Q: What is the target, and where does the binder sit?

A: The target is DNA exonuclease VII, possibly just one domain of it. The binder, an antibody Fv, is modelled against a helix near the N-terminus and its neighbouring loops. All structures and binding changes here are computed, and none is confirmed by measurement.

Q: Here is the target: MKRLTATQVKLVRVKIAAEQGNRCALCGGQFGIKAPLDPVLDHCHTTGSVRGVLHRGCNSLLGKVENNGPRYGVRDMLAFCGGLANYLRKHMTNITGYLHPTHKTEDEKRLLRNSRARKSRALKKKETP

And the starting design: VH: DVQLVESGGGLVQPGGSRKLSCAASGFTFSDDIMHWVRQAPEMGLEWVAYISSDGDYKYYGDTVKGRFTISRDNPKNTLFLQMTSLRSEDTAMYYCARNYFDIEELTNHIDYWGQGTSVTVSS VL: NIMLTQSPSSLAVSAGERVTMSCKSTQSLLFGDDDFILLAWYQQKPGQSPKLLIYWASTRASGVPDRFTGSGSGTDFTLTINSVQPEDLAVYYCHQEYSPHTFGGGTKLEIK

Backbone model:
């Protein structure tokens, strides 16, 4: 194993990005010049191994997933991540036909704002002589 | 001595197929991204495809996507271009080129081209 | 796709003259904030394969005479030959290494 110098990191980043078609290894998107879309060289925080080139934002999110998985009881990170895209894709439309009781539609939010305004005006009327 | 020697060109009818080879020697082939670039008669250079150093990732120009397949055999130091559904506009000299990487020399660029192999698509 | 536009398409000069040619990209060729410009220049003499002259916009490849100079940043690049020699008769191509790769249309240099 070779420990990279800071100068060598810049070169390896360009090389690995080229191996990936100059696209982020996670989302497949093109790199930009500035955060959060600029390219960064990712490494495994457990082993130190260099892995790939990601968007800065994708790299940051990956770190949060990896660091917080055990805290939330995720025992099999690869199974969790492997299911994630298919789960989200499947549920892009409401295939169950239900709405959760904590969710409010835009019409319901509008009605609630109007009711609160009427109640507030009524309370102010009682307090004013 | 770095060498890249293309072969497999020739005359082919429209709709036909052809597989080009590029034999590499004088360097560590498996360290480098490899490219195919073509040049139609009296025309400029057109990038065709490249393949990652391990062969796992392949990228194509729009004019050949879906018809051409790049591949490599690292133990045999050989790069390939499988061409199918050939058209008259595919008539060109086909070059292989290496993208030389050296971490100690701090280099990563296309630095060497073969002599090319000619493909003519004609009825 | 990133398009590269080279100008002029051709020119003729006398030996010893200074030549400048242009390559313009439709998008920035910077690789992040951090210093690599993914642009190269190639020389192709009649009947020969292309040869690398300049990479990362301004770095001369090994063995390339110092009369060849690359410059530019972002989207606008130039190749300069300070004192043209008879052996410089060639077509010069710029090449971008973002994705997908593209070449400019070339600048043909002739010696009067």
């Amino acid at each position: 194993m070779k420990r990279l110098t800071a100068t060598q990191v810049k070169l390896v980043r360009v090389k690995i990005a080229a191996e990936q078609g100059n696209r982020c290894a996670l989302c497949g998107g093109q790199f930009g010049i500035k955060a959060p879309l600029d390219p960064v060289l990712d490494h495994c925080h457990t082993t130190g191994s260099v892995r790939g080139v990601l968007h800065r934002g994708c790299n940051s999110l990956l770190g949060k997933v990896e660091n917080n998985g055990p805290r939330y009881g995720v025992r099999d990170m690869l199974a969790f991540c492997g299911g994630l895209a298919n789960y989200l894709r499947k549920h892009m439309t409401n295939i169950t036909g239900y709405l959760h009781p904590t969710h409010k539609t835009e019409d319901e939010k509008r009605l609630l704002r109007n009711s609160r305004a009427r109640k507030s005006r009524a309370l102010k009327k009682k307090e004013t002589p | 001595d770095v060498q890249l020697v293309e072969s497999g060109g020739g005359l082919v009818q429209p709709g036909g197929s052809r597989k080009l080879s590029c034999a590499a020697s004088g360097f560590t082939f498996s360290d480098d991204i490899m490219h195919w670039v073509r040049q139609a008669p009296e025309m400029g250079l057109e990038w065709v495809a490249y393949i990652s150093s391990d062969g796992d990732y392949k990228y194509y120009g729009d004019t050949v996507k879906g018809r051409f397949t790049i591949s490599r055999d690292n133990p045999k130091n050989t790069l390939f271009l499988q061409m199918t559904s050939l058209r008259s506009e595919d008539t060109a000299m086909y070059y292989c080129a290496r993208n030389y990487f050296d971490i100690e020399e701090l280099t990563n660029h296309i630095d060497y081209w073969g002599q090319g192999t000619s493909v003519t698509v004609s009825s | 796709n990133i398009m590269l536009t080279q100008s002029p398409s051709s020119l003729a000069v006398s030996a010893g003259e200074r030549v400048t040619m242009s390559c313009k990209s439709t998008q920035s060729l910077l690789f992040g904030d951090d210093d690599f410009i993914l642009l190269a220049w190639y020389q192709q003499k009649p009947g020969q394969s292309p040869k690398l002259l300049i990479y990362w916009a301004s770095t001369r490849a090994s063995g390339v005479p110092d009369r060849f100079t690359g410059s530019g940043s972002g989207t606008d690049f130039t190749l300069t030959i300070n004192s043209v020699q008879p052996e410089d008769l060639a077509v010069y191509y710029c090449h971008q290494e973002y994705s997908p790769h593209t070449f400019g249309g070339g600048t043909k240099l002739e010696i009067k």

How are residues named?

A: H: and L: mark the binder's heavy and light chains, and target residues have no prefix. Numbering is sequential along each chain, not by an antibody scheme. Each mutant is made from the running best, initially the starting design, and compared with it.

Q: Are H:S53→V and L:S99→D tolerated without loss of affinity?

A: Yes, predicted affinity is about unchanged, so the starting design stays. In CDR-H2, valine trades serine's side-chain hydrogen bond to E19 for packing, keeping the backbone bond. In CDR-L3, aspartate leaves G21 for a salt bridge with R23 and a hydrogen bond to Q30. Gains and losses may cancel.

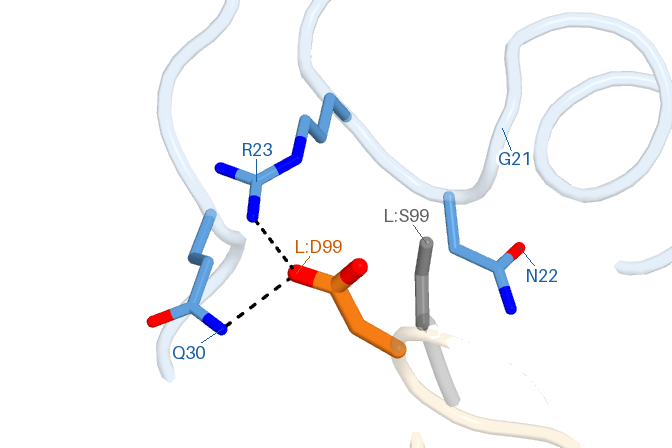
L:S99→D near G21, N22, R23 and Q30, with the old side chain gray, the new one orange and target residues blue. Each close-up shows one of several predicted models, with close polar atoms joined by dashes; the text counts only contacts that most of the models share.

Q: Explain what H:I33→L and L:F31→V do to binding.

A: They are predicted to impair it severely. H:I33 in CDR-H1 rests on A18 and E19, while L:F31 in CDR-L1 covers R13, V14, A17 and P39. The mutant cannot be placed reliably, but valine is probably too small to replace that ring.

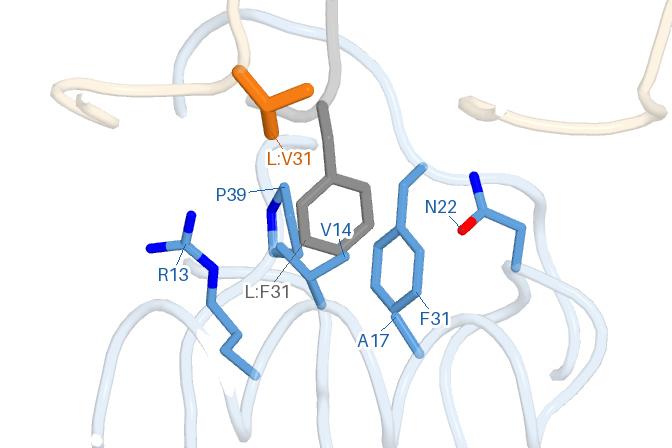
L:F31→V near R13, V14, A17 and P39.

Q: Assess whether H:Y57→H and L:F36→L damage binding.

A: They don't; predicted binding is stable, and neither is kept. H:57 only grazes E19 either way. In CDR-L1, leucine retains phenylalanine's packing on K10 but loses L11 and V14, apparently at little cost here.

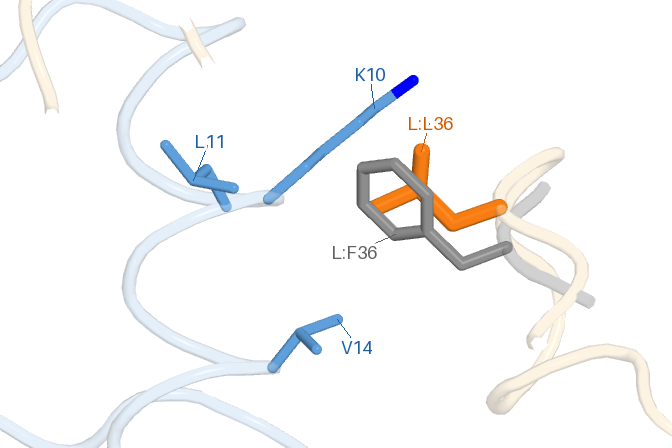
L:F36→L near K10, L11 and V14.

Q: Would H:Y59→W and L:S99→I disrupt binding?

A: Yes, weaker binding is predicted. H:Y59 in CDR-H2 hydrogen-bonds to the backbone of E19, Q20 and G21, and L:S99 to that of G21. The replacements pack there without those bonds, suggesting that this exposed backbone prefers polar partners.

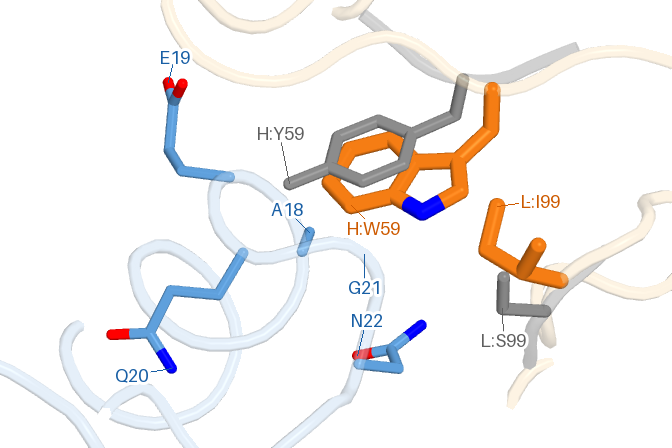
H:Y59→W and L:S99→I near E19, Q20, G21 and N22.

Q: Would one expect L:L30→V with L:F36→L to bind less well than the running best?

A: Yes, weaker binding is expected. The shorter valine in CDR-L1 nearly loses I33, though L:S28 now packs there, and leucine again holds only K10. Since L:F36→L was tolerated earlier, the valine or the combined loss of packing may be responsible.

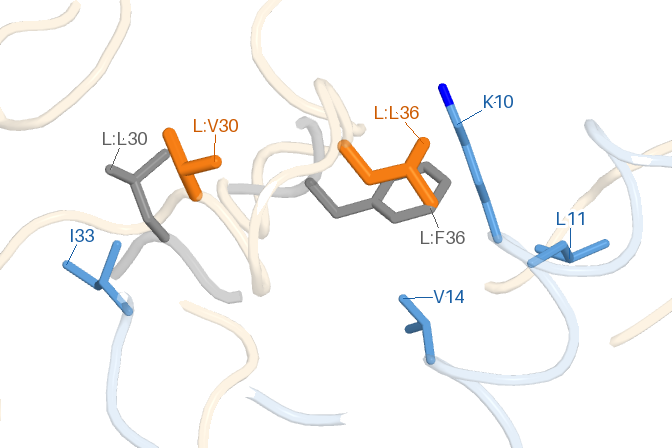
L:F36→L and L:L30→V near K10, L11, V14 and I33.

Q: Categorise H:D32→E, H:I103→L, L:G32→R and L:S99→T: affinity-enhancing, reducing or neutral?

A: Enhancing, by prediction, and this mutant becomes the running best. In CDR-H3, H:L103 keeps K2 and Q8, exchanges V12 for L4, and adds a backbone hydrogen bond to Q8. Where glycine hardly touched, L:R32 packs on R13 and P39 and bonds to the P39 backbone, despite the like charges of R13 and R56. L:T99 shifts its hydrogen bonding from G21 to N22, while H:E32 loses a faint contact with K15. No single change can be credited.

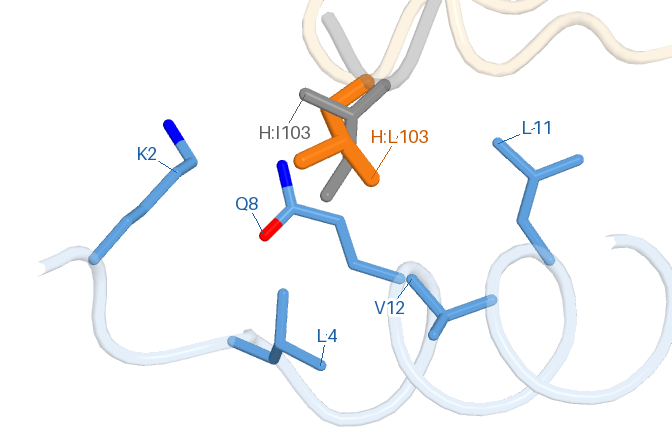
H:I103→L near K2, L4, Q8 and V12.

Q: Is affinity preserved with H:L103→I and L:D35→E?

A: No, predicted affinity falls. Isoleucine regains V12 but gives up L4 and the Q8 hydrogen bond. In CDR-L1, glutamate keeps aspartate's salt bridge with R13 and adds packing on K10. H:Y59 also loses backbone bonds. Leucine may fit the start of the helix better, though its effect is not isolated.

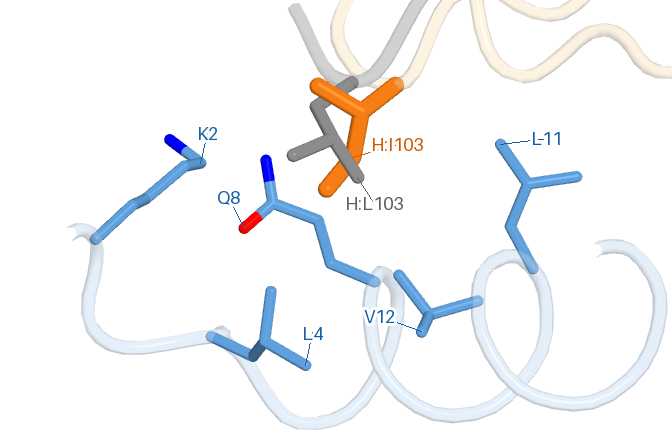
H:L103→I near K2, L4, Q8 and V12.

Q: What do H:F101→Y and H:T107→G do to binding?

A: They impair it greatly in the prediction. H:F101 in CDR-H3 packs on L11 and K15; tyrosine keeps K15 but swaps packing on L11 for a bond to its backbone. Glycine loses a marginal touch on L11, and H:D31 and H:Y59 lose hydrogen bonds. Accommodating the hydroxyl may shift the heavy chain.

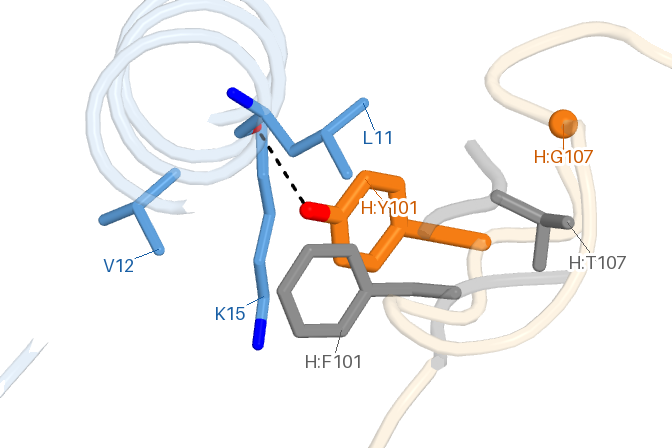
H:F101→Y and H:T107→G near L11, V12 and K15.

Q: Do H:S53→R, H:L106→R, L:F31→K and L:L38→G damage binding?

A: They do; predicted binding suffers badly, and no dependable pose emerges. The original residues bond to E19, pack on T7 and Q8, cover the patch around V14, and brush V14, respectively. Adding positive charge against a surface rich in lysine and arginine is a plausible cause, as is losing the ring.

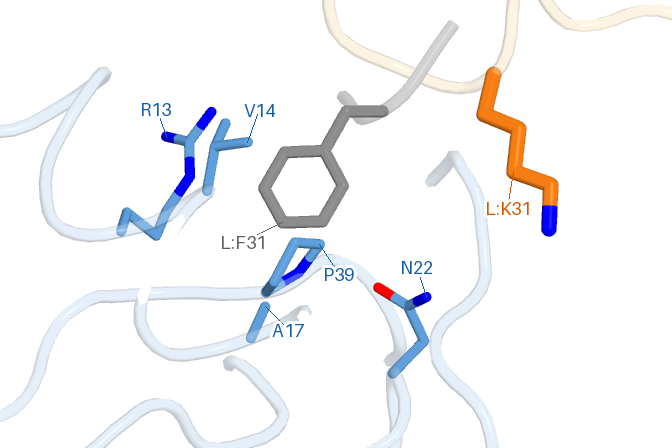
L:F31→K near R13, V14, A17 and P39.

Q: Would H:S53→T, H:L103→Q, H:T107→P and L:L38→H disrupt binding?

A: Yes, severely, according to the prediction. With no trustworthy pose, the new contacts are unknown. Glutamine puts a polar group where leucine packs on K2, L4 and Q8, and proline could distort CDR-H3. Threonine adds bulk beside E19, and histidine adds polarity near V14.

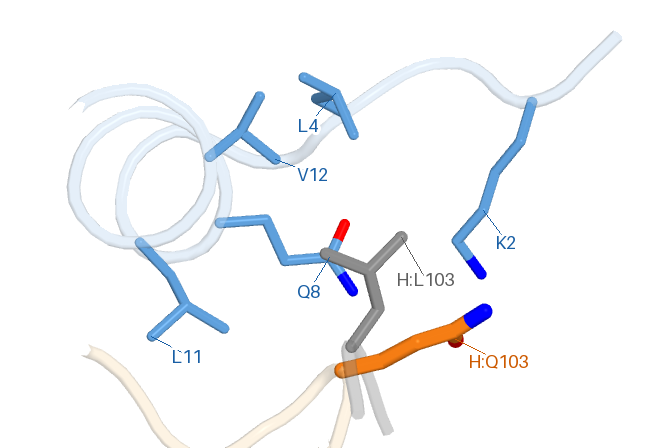
H:L103→Q laid onto the earlier design's pose, near K2, L4 and Q8.

Q: Would one anticipate weaker binding with H:D31→E, H:S53→D, L:F36→H and L:Y98→R?

A: Yes, far weaker binding is predicted, and the pose is uncertain. Aspartate could repel E19, serine's partner, and histidine is a polar substitute against L11 and V14. The other changes alter residues that bond to K15 and pack on N22, so blame cannot be assigned.

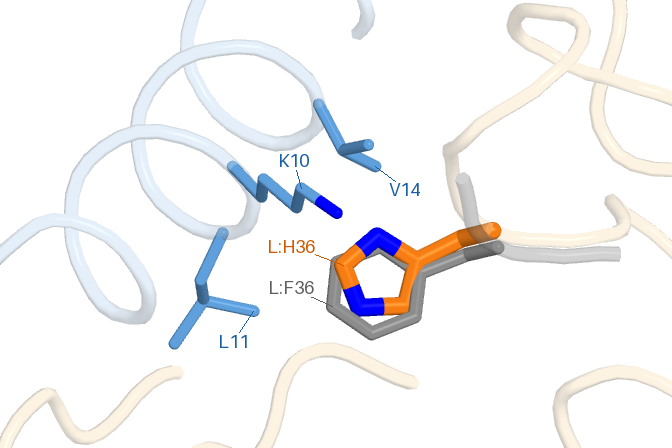
L:F36→H near K10, L11 and V14.

Q: How would you categorise H:F101→R with L:D33→E?

A: As strongly affinity-reducing in the model. Arginine forms a salt bridge with E19 and bonds to the K15 backbone, but abandons L11, while H:D31 and H:Y59 again lose hydrogen bonds. L:33 only skims I33 as either acid. The salt bridge seemingly cannot make up for the lost nonpolar packing.

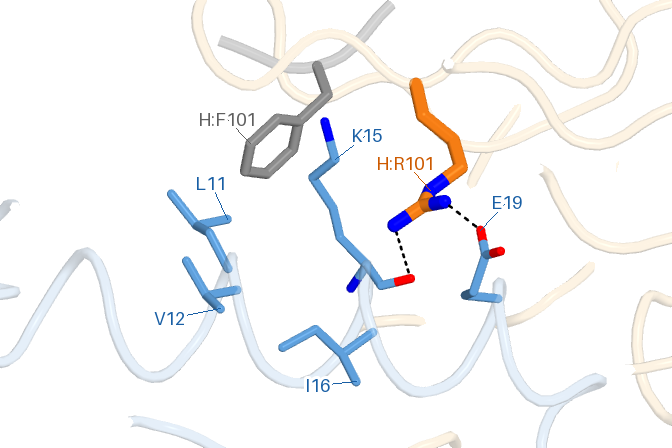
H:F101→R near L11, K15 and E19.

Q: Are H:Y59→H, H:L106→A, L:D33→G and L:F36→L tolerated?

A: No, much of the predicted affinity is lost. Histidine packs on G21 without tyrosine's backbone bonds, alanine leaves T7 and Q8, and leucine scarcely reaches K10, L11 or V14. L:33 remains marginal. Shrinking several side chains together probably loosens the whole interface.

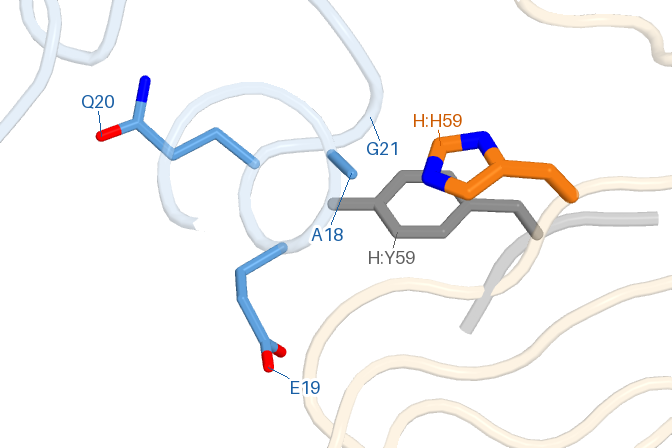
H:Y59→H near E19, Q20 and G21.

Q: Explain the effect of H:S52→I and H:Y59→I.

A: They sharply impair predicted binding, leaving no convincing pose. Isoleucine may crowd E19 where the small H:S52 packs, and it has no hydroxyl to reproduce the bonds from H:Y59 to the end of the helix.

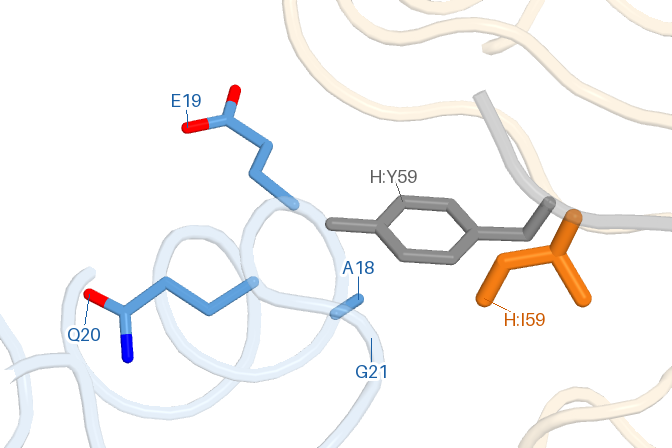
H:Y59→I near E19, Q20 and G21.

Q: Assess whether H:T107→G and H:N108→F harm binding.

A: They don't; predicted binding improves, making this the running best. In CDR-H3, asparagine packed on L11 and K15, whereas phenylalanine lies across V14, K15 and A18. Glycine, like threonine, just brushes L11. The ring plausibly suits this largely nonpolar helix face, though glycine may help the loop accommodate it.

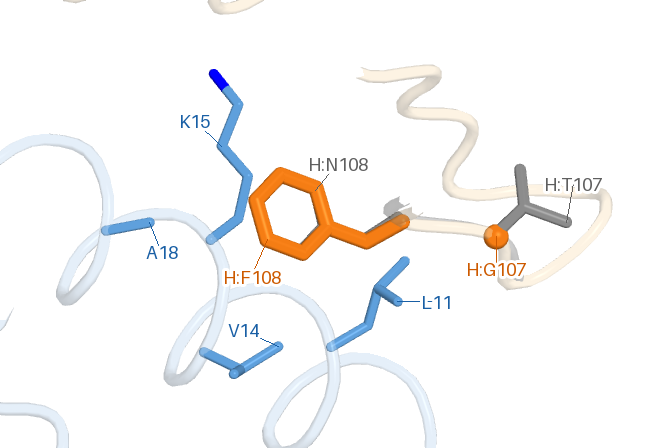
H:N108→F and H:T107→G near L11, V14, K15 and A18.

Q: Which design is best overall?

A: That one, carrying H:D32→E, H:I103→L, H:T107→G, H:N108→F, L:G32→R and L:S99→T. It is predicted to bind far better than the start, with moderate confidence in the interface.

Its sequence is: VH: DVQLVESGGGLVQPGGSRKLSCAASGFTFSDEIMHWVRQAPEMGLEWVAYISSDGDYKYYGDTVKGRFTISRDNPKNTLFLQMTSLRSEDTAMYYCARNYFDLEELGFHIDYWGQGTSVTVSS VL: NIMLTQSPSSLAVSAGERVTMSCKSTQSLLFRDDDFILLAWYQQKPGQSPKLLIYWASTRASGVPDRFTGSGSGTDFTLTINSVQPEDLAVYYCHQEYTPHTFGGGTKLEIK

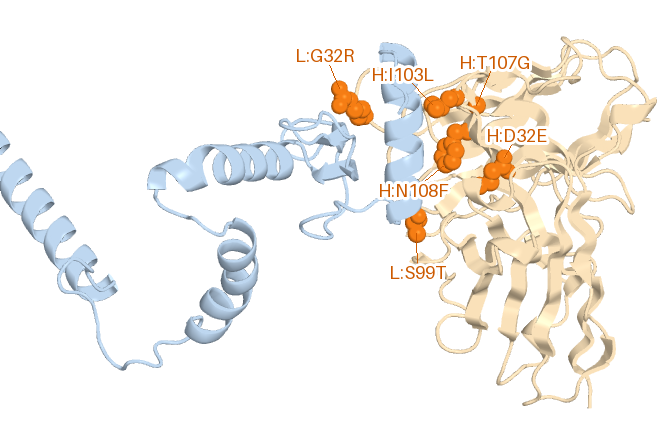
The final complex, with the target pale blue, the binder pale orange and side chains that differ from the start as orange spheres.

Q: What does this target want from a binder?

A: The predictions favor nonpolar cover along the helix: phenylalanine at H:101, H:108 and L:31, and leucine at H:103 and H:106 near its start. L:F36 adds cover, though leucine can be tolerated there. At the helix's far end they favor hydrogen bonding, from tyrosine at H:59 and a small polar residue at L:99. The acidic H:E104 and L:D35 pair with K2 and R13.

They disfavor replacing H:Y59, putting polar or charged groups at H:101 or L:31, and trimming several packing residues together. Because every mutant combines changes, these single-position preferences remain inferences.